Student: How does a binder grip a surface that mixes exposed rings and prolines with charged side chains and bare backbone? That is the problem at this site on the RNA chaperone Hfq from Acidobacteriota, and the binder is a nanobody.

The target sequence is: MNKQGSSTINVQDPFFYQLRKEARPIHVYLLSGKRLTGILRRFDRYAIVLENRGQEQLVYKHAIASISPAGNFPEPHENHI

The starting nanobody is: ELQLVESGGGLVQAGGSLTVSCAASGSTSNIDTMGWSRQAPGKERELVAEILSDGTTWYADTVKGRFTISRDNAKNTLYLQMNSLKPEDTAMYYCAARTYDSVTGPTSVYWGQGTQVTVSG

In silico complex, binder last:
Amino acid sequence: MNKQGSSTINVQDPFFYQLRKEARPIHVYLLSGKRLTGILRRFDRYAIVLENRGQEQLVYKHAIASISPAGNFPEPHENHI
Amino acid sequence: ELQLVESGGGLVQAGGSLTVSCAASGSTSNIDTMGWSRQAPGKERELVAEILSDGTTWYADTVKGRFTISRDNAKNTLYLQMNSLKPEDTAMYYCAARTYDSVTGPTSVYWGQGTQVTVSG
């Protein structure tokens, strides 16, 4: 069993799996500067499917700059002074 | 600077209803997403519900169908209507808001101090 594949870590799939599992609204920031909002319903190697207000749209990953949960609320920061 | 103050918590019998409120004051124009989280003793804080600036809502499975989040933009107030309350809903309920600036992008997150909800029975 090979184990020392730190260079083989796949960050994209676990991120998408969690977003789909939670079904939380996400923001998709496109390279164009436009921001899309929706729920991640499906994805594959090349694209994601967002649903917003009952309507689905396919967004190609190569047009995406970043993705984040719309309501990412980190717990209060304790570091000061 | 954005300040959030929760209110409306209290003791309620199982099966009852309660509405908690969160008043936002200060620099409210950049509020993007608001939400409610809760923390029971000995547990981690969990997101319960959120509402986006376009009105899109989300609910955790544990409260879906029983809780309703809403936002009155004229009053800068966030609400959580809790129906069919269960003892496991007992927790400190915290309001949170995320801001967004289309130029700088980075968002700040603000939390209230919480309001206690206790469900007996």
């Amino acid at each position: 069993m090979n184990k020392q594949g730190s260079s083989t870590i796949n960050v994209q799939d676990p991120f998408f799996y969690q977003l789909r599992k939670e079904a939380r609204p996400i923001h998709v920031y496109l390279l164009s500067g436009k921001r899309l909002t929706g729920i991640l319903r499906r994805f594959d190697r090349y694209a994601i499917v967002l649903e917003n207000r009952g309507q689905e749209q396919l967004v190609y990953k190569h047009a995406i700059a970043s993705i984040s949960p719309a309501g990412n609320f980190p717990e209060p920061h304790e570091n000061h002074i | 600077e954005l300040q959030l103050v929760e209110s409306g918590g209290g003791l309620v019998q199982a099966g009852g209803s309660l509405t908690v409120s969160c008043a936002a004051s200060g620099s409210t124009s950049n509020i993007d997403t608001m939400g409610w989280s809760r923390q029971a003793p000995g547990k981690e804080r969990e997101l319960v519900a959120e509402i986006l600036s376009d009105g899109t809502t989300w609910y955790a499975d544990t409260v879906k169908g029983r809780f309703t989040i809403s936002r009155d933009n004229a009053k800068n107030t966030l609400y959580l209507q809790m129906n069919s309350l269960k003892p496991e809903d007992t927790a400190m309920y915290y309001c949170a808001a995320r801001t967004y600036d289309s130029v700088t992008g980075p968002t700040s997150v603000y939390w209230g101090q919480g309001t206690q909800v206790t469900v007996s029975g």

Tutor: It has to balance covering nonpolar surface against satisfying the polar groups it buries. The target's strands present His27, Tyr29 and Arg35, while its loops supply Arg24, Pro25, Arg53 and the stretch from Ala70 to Pro76. All the structures and binding changes here come from computation, not experiment. Numbering runs sequentially along each chain, without an antibody scheme, and each design is made from the best so far, the parent.

Student: In CDR1, the binder's Thr33 hydrogen-bonds to the backbone of target Ala70 and rests against Ala70, Gly71 and Phe73. What does Thr33 to Val do?

Tutor: It is predicted to strengthen binding, so Val33 enters the parent. Valine gives up the hydrogen bond but still touches target Ala70 and Phe73. The binder's Arg98 now bonds to target His27 and the Ala70 backbone instead of Asn72. A small nonpolar group probably suits this spot beside the ring.

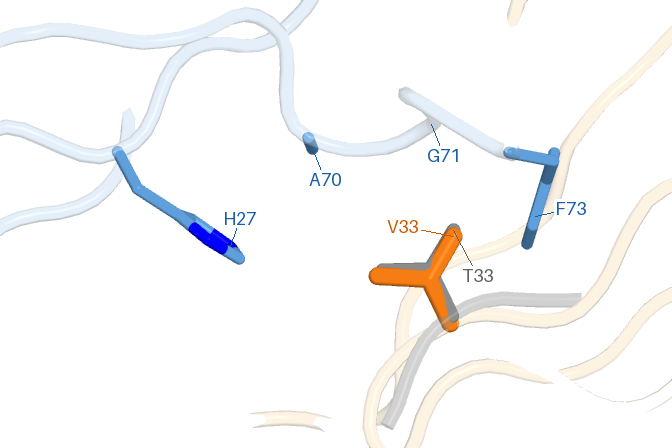
Thr33 to Val, with the old side chain gray, the new one orange, and target His27, Ala70, Gly71 and Phe73 blue. These views use one predicted model apiece and draw its polar contacts as dashes; the description keeps to bonds found in a majority of the models.

Student: Leu52 in CDR2 lies against target Pro25 and Ala70. What about Leu52 to Val?

Tutor: Predicted binding is reduced, and leucine stays. Valine touches target His27 in place of both former partners, perhaps because it is too short to reach them.

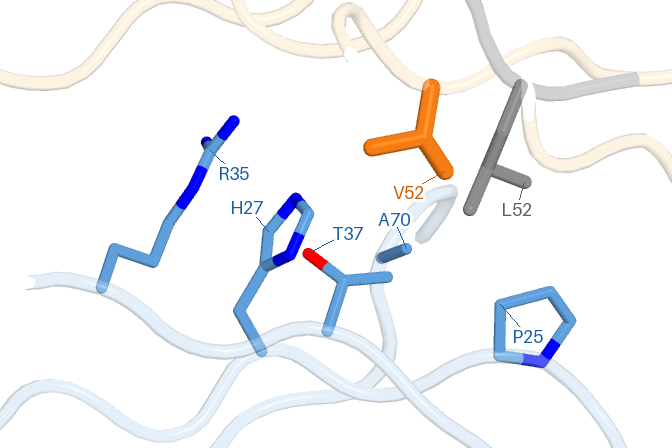
Leu52 to Val near target Pro25, His27 and Ala70.

Student: Suppose we combine Asp32 to His in CDR1 with Val109 to Trp in CDR3. The aspartate forms a salt bridge with target Arg35, and the valine touches target Phe73 and Pro74.

Tutor: That is a large predicted loss, with no reliable bound arrangement to inspect. Removing the charge pair or crowding the target loop could each be responsible.

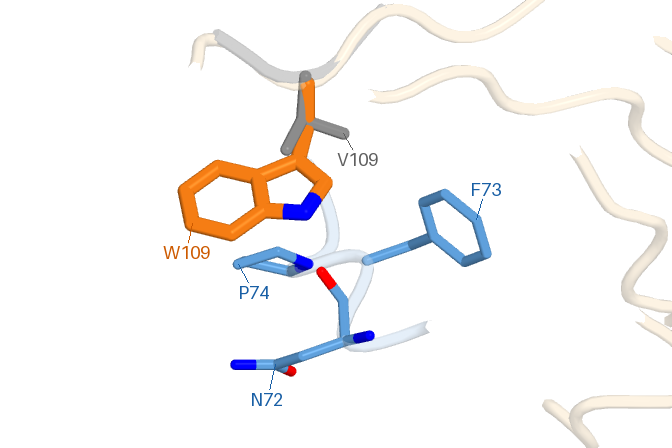
Val109 to Trp, overlaid on the parent's pose, beside target Asn72, Phe73 and Pro74.

Student: And Val109 to Phe alone, at that same contact with target Phe73 and Pro74?

Tutor: It is expected to reduce affinity. Phenylalanine keeps both partners, and the binder's Arg45 gains a salt bridge to target Glu75. However, binder Arg98 and Trp111 lose their packing against target Phe73 and Glu75, respectively, which suggests that the extra bulk disturbs its neighbors.

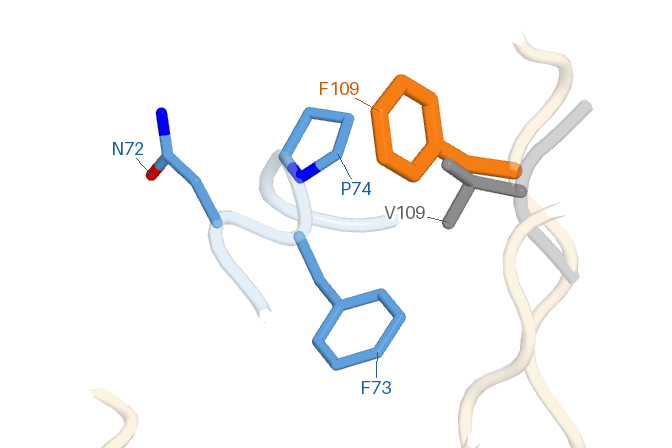
Val109 to Phe with target Asn72, Phe73 and Pro74.

Student: What of Val33 to Trp with Glu50 to Leu? Val33 touches target Ala70 and Phe73, while Glu50 in CDR2 pairs with target Arg24 and hydrogen-bonds to the Gly71 backbone.

Tutor: Together they are predicted to weaken binding greatly. The complex is too uncertain to assign contacts. Tryptophan may be too large for the space valine fills, but its effect cannot be separated from the leucine's.

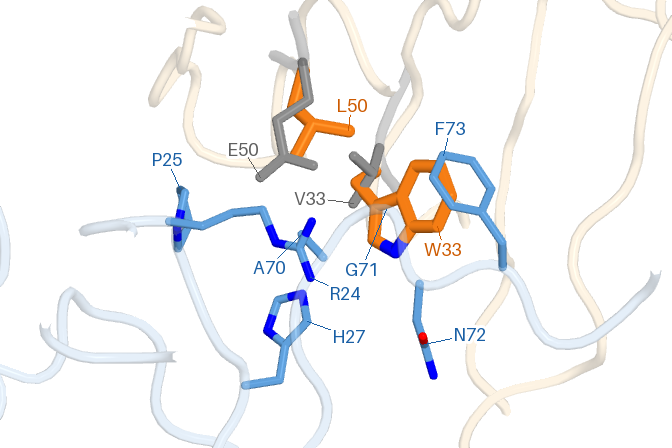
Val33 to Trp and Glu50 to Leu near target Arg24, Ala70, Gly71 and Phe73.

Student: From those same contacts, how do Val33 to Tyr and Glu50 to Lys fare?

Tutor: Predicted binding is sharply reduced, again without a dependable pose, so the parent stands. This design also puts a large ring at position 33, and it brings a positive charge toward target Arg24. Either could hurt.

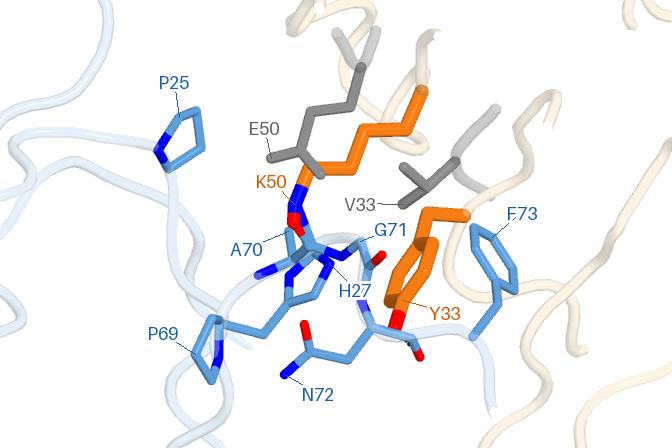
Val33 to Tyr and Glu50 to Lys near target Pro25, Ala70, Gly71 and Phe73.

Student: Consider Thr56 to Leu in CDR2 and Arg98 to Lys in CDR3. Thr56 touches target Pro25. Arg98 bonds to target His27 and the Ala70 backbone, lies on Phe73, and sits near the like charge of Arg35.

Tutor: The pair is expected to enhance affinity, and both are carried forward. Leu56 covers target Pro25, Gly38 and Ile39. Lys98 keeps target Phe73 and bonds to the Ala70 and Asn72 backbones, without the close approach to Arg35. Binder Asp54 also gains a hydrogen bond to target Asn52. Wider packing and less repulsion are both plausible contributors.

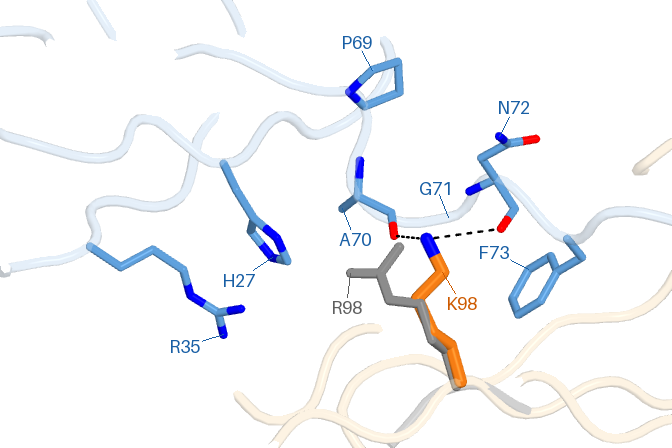
Arg98 to Lys among target His27, Arg35, Ala70, Asn72 and Phe73.

Student: Besides that bond, Asp54 meets target Arg53 through a salt bridge, packing and a backbone hydrogen bond. Tyr100 in CDR3 lies against target Tyr29 and Arg35. What happens with Asp54 to Leu and Tyr100 to Ile?

Tutor: They are predicted to impair binding and are dropped. Leu54 retains only the backbone bond, and Ile100 merely grazes target Arg35. The cost could come from the lost polar pairing, the lost ring, or both.

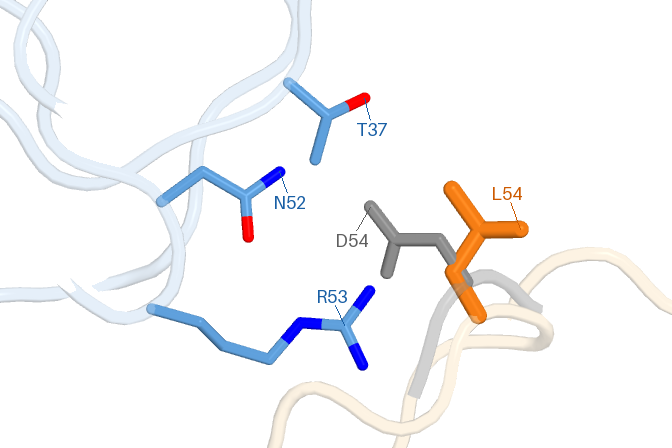
Asp54 to Leu beside target Thr37, Asn52 and Arg53.

Student: How about Gly35 to Phe in CDR1 with Leu52 to Ile? The binder's glycine only brushes target Phe73, and its leucine touches target Pro25 and Ala70.

Tutor: The predicted loss is large. Phe35 reaches target Asn72, and Ile52 keeps only Pro25. Binder Val33 and Ala96 both lose target Phe73, so the added ring may be pushing it out of place, though the isoleucine could share the blame.

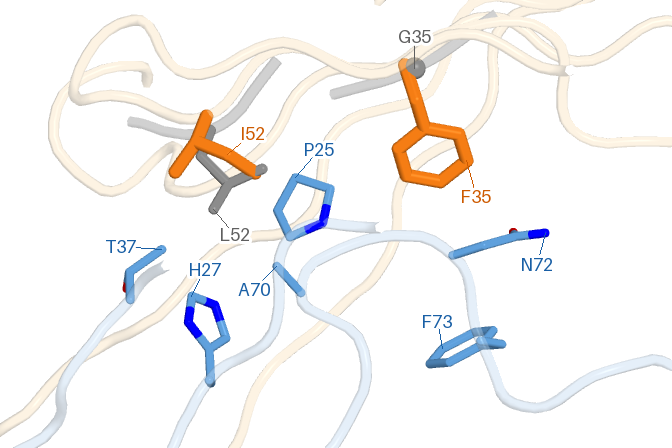
Leu52 to Ile and Gly35 to Phe near target Pro25, Ala70, Asn72 and Phe73.

Student: Ala96 in CDR3 also touches target Phe73. What does Ala96 to Met give?

Tutor: Predicted binding is essentially unchanged, so the parent keeps alanine. Methionine touches the same ring, while binder Lys98 loses its bond to the target Asn72 backbone. The longer chain seems to be accommodated without adding much.

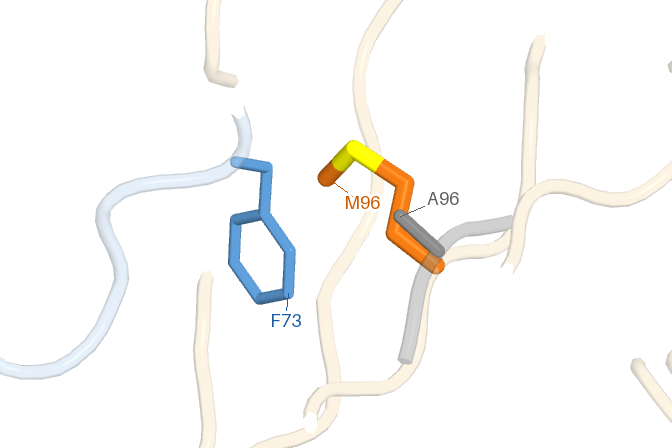
Ala96 to Met beside target Phe73.

Student: Take Glu50 to Phe with Lys98 to Asn. Glu50 has its salt bridge to target Arg24 and its bond to the Gly71 backbone. Lys98 bonds to the target backbone at Ala70 and Asn72 and touches Phe73.

Tutor: This design is predicted to improve binding and becomes the parent. Those polar links all disappear, but Phe50 spreads across target Arg24, Pro25, Ala70 and Gly71, and Asn98 still touches Phe73. Binder Val33 and Leu52 let go of target Ala70. A ring spanning two target loops may outweigh polar bonds that must compete with water, although neither mutation is tested alone.

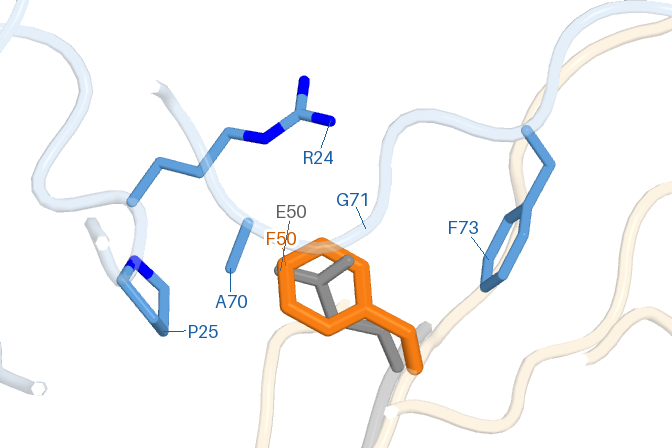
Glu50 to Phe among target Arg24, Pro25, Ala70 and Gly71.

Student: Trp58 in CDR2 also covers target Arg24 and Pro25. What follows from Trp58 to Leu?

Tutor: It is expected to reduce affinity severely. Leucine touches both residues, yet binder Phe50 loses target Arg24, and framework Leu47 loses target Phe73. The broad indole probably supports the surrounding packing in a way leucine cannot.

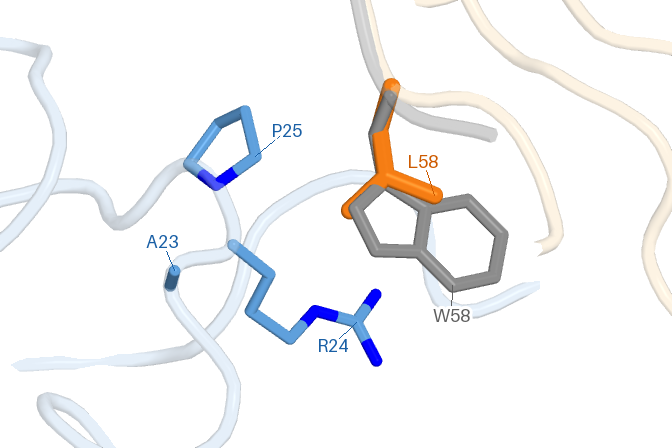
Trp58 to Leu beside target Ala23, Arg24 and Pro25.

Student: In this parent, Leu52 rests on target Thr37, and Tyr100 on target Tyr29 and Arg35. What about Leu52 to Asp with Tyr100 to Arg?

Tutor: Predicted binding is greatly reduced. Asp52 only skims target His27, Arg35 and Thr37. Arg100 keeps target Tyr29 and bonds to the target Gly33 backbone, while binder Asp54 loses its bond to target Asn52. A poorly paired carboxylate and a positive charge near target Arg35 are both possible liabilities.

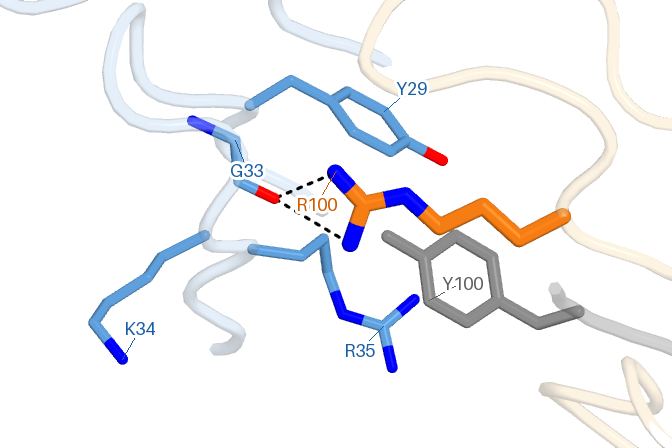
Tyr100 to Arg with target Tyr29, Gly33, Lys34 and Arg35.

Student: And Phe50 to Ile with Leu56 to Tyr? Phe50 spans the two target loops, and Leu56 now touches target Pro25 and Gly38.

Tutor: That is a predicted loss, so neither is kept. Ile50 holds target Pro25, Ala70 and Gly71 but misses Arg24, and Tyr56 trades target Gly38 for Ile39. Binder Leu52, Asp54 and Tyr100 also shed contacts, hinting that the pair shifts how the nanobody sits.

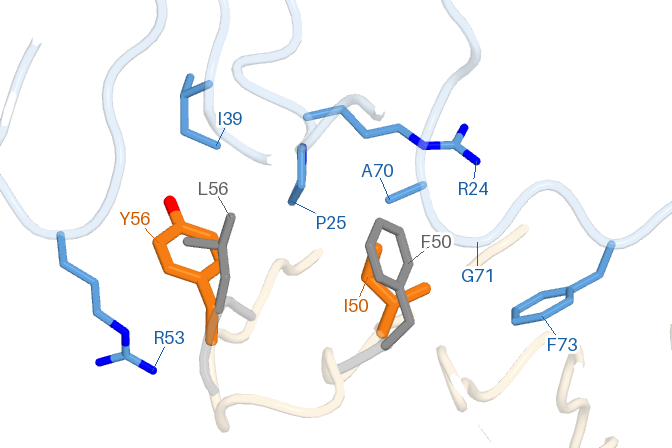
Phe50 to Ile and Leu56 to Tyr near target Arg24, Pro25, Ile39 and Ala70.

Student: Ala96 touches target Phe73, and Val109 touches both Phe73 and Pro74. How do Ala96 to Phe and Val109 to Phe do together?

Tutor: They are predicted to impair binding badly. The new rings keep those partners, but framework Arg45, Leu47 and Trp111 lose packing against target Glu75, Phe73 and Pro74, respectively. Crowding is a likely reason, in keeping with the earlier result for Phe109 alone.

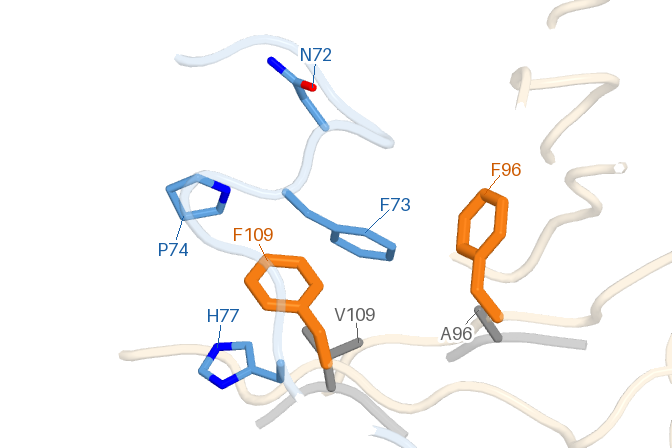
Val109 to Phe and Ala96 to Phe beside target Asn72, Phe73, Pro74 and His77.

Student: What about Asp32 to Glu, at the salt bridge with target Arg35, plus Tyr100 to Gly, at the contact with target Tyr29 and Arg35?

Tutor: The combination is predicted to weaken binding. Glu32 preserves the bridge, whereas Gly100 makes no lasting contact. That points toward the missing ring, though a cost from the longer acid cannot be excluded.

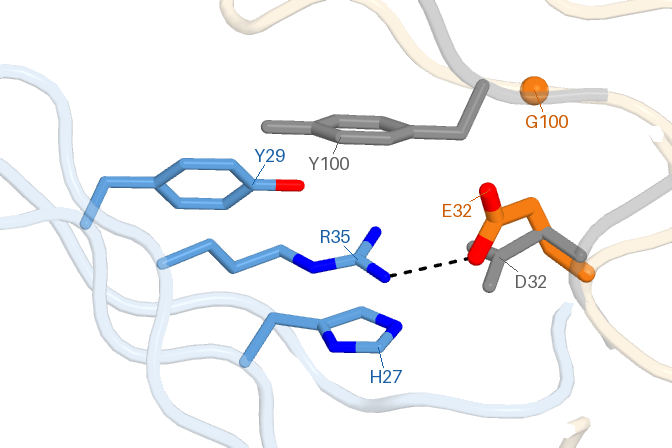
Asp32 to Glu and Tyr100 to Gly with target His27, Tyr29 and Arg35.

Student: Ala96 and Asn98 both lie against target Phe73. What comes of Ala96 to Gly with Asn98 to Arg?

Tutor: A large predicted loss, with no trustworthy pose whose contacts could explain it. Earlier parents accommodate Arg98, so arginine is not excluded in itself. Glycine may loosen the base of CDR3, or arginine may fit poorly once Phe50 is present.

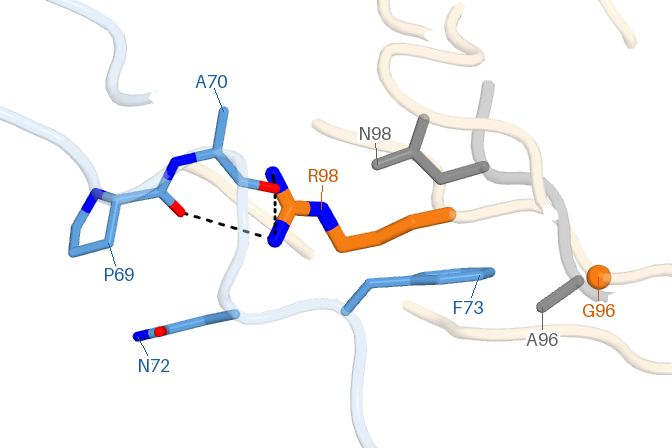
Asn98 to Arg and Ala96 to Gly near target Ala70, Asn72 and Phe73.

Student: Pro106 in CDR3 just grazes target Tyr29. What does Pro106 to Arg do?

Tutor: Predicted binding is about the same, and proline stays. Arginine finds no stable partner on the target, suggesting that this position lies at the fringe of the interface.

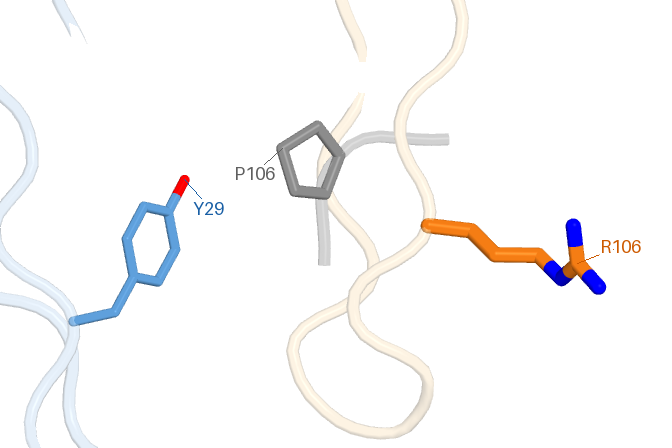
Pro106 to Arg near target Tyr29.

Student: Which design is best overall?

Tutor: The one carrying Thr33 to Val, Glu50 to Phe, Thr56 to Leu and Arg98 to Asn, the last by way of lysine. Its predicted binding is much improved over the start, and its modelled interface is moderately confident.

Its sequence is: ELQLVESGGGLVQAGGSLTVSCAASGSTSNIDVMGWSRQAPGKERELVAFILSDGLTWYADTVKGRFTISRDNAKNTLYLQMNSLKPEDTAMYYCAANTYDSVTGPTSVYWGQGTQVTVSG

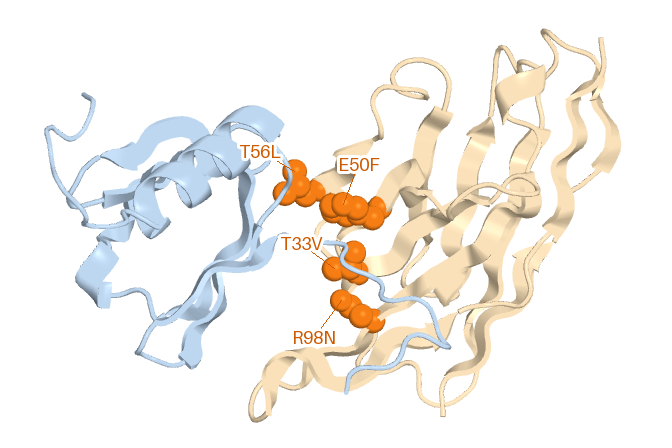
The whole final complex, with the target pale blue, the binder pale orange, and side chains that differ from the start as orange spheres.

Student: So what does this target want from a binder?

Tutor: The predictions favor a snug, mostly nonpolar enclosure for target Phe73, built from binder Val33, Leu47, Ala96, Asn98, Val109 and Trp111. Around target Pro25, they favor the binder's aromatic Phe50 and Trp58, which also cover target Arg24, together with aliphatic Leu56. Nearby, binder Leu52 rests on target Thr37, and Tyr100 lays a ring against target Tyr29 and Arg35. The acids at binder positions 32 and 54 pair with target Arg35 and Arg53. Single mutations support Val33, Leu52, Trp58 and Val109, while the other preferences rest mainly on paired mutations or contacts alone.

The predictions argue against adding large rings around target Phe73, at binder positions 33, 35, 96 or 109, although flexible methionine is tolerated at 96. They also disfavor shortening Leu52, and designs that give up the rings at 50, 58 or 100 or the acids at 32 or 54.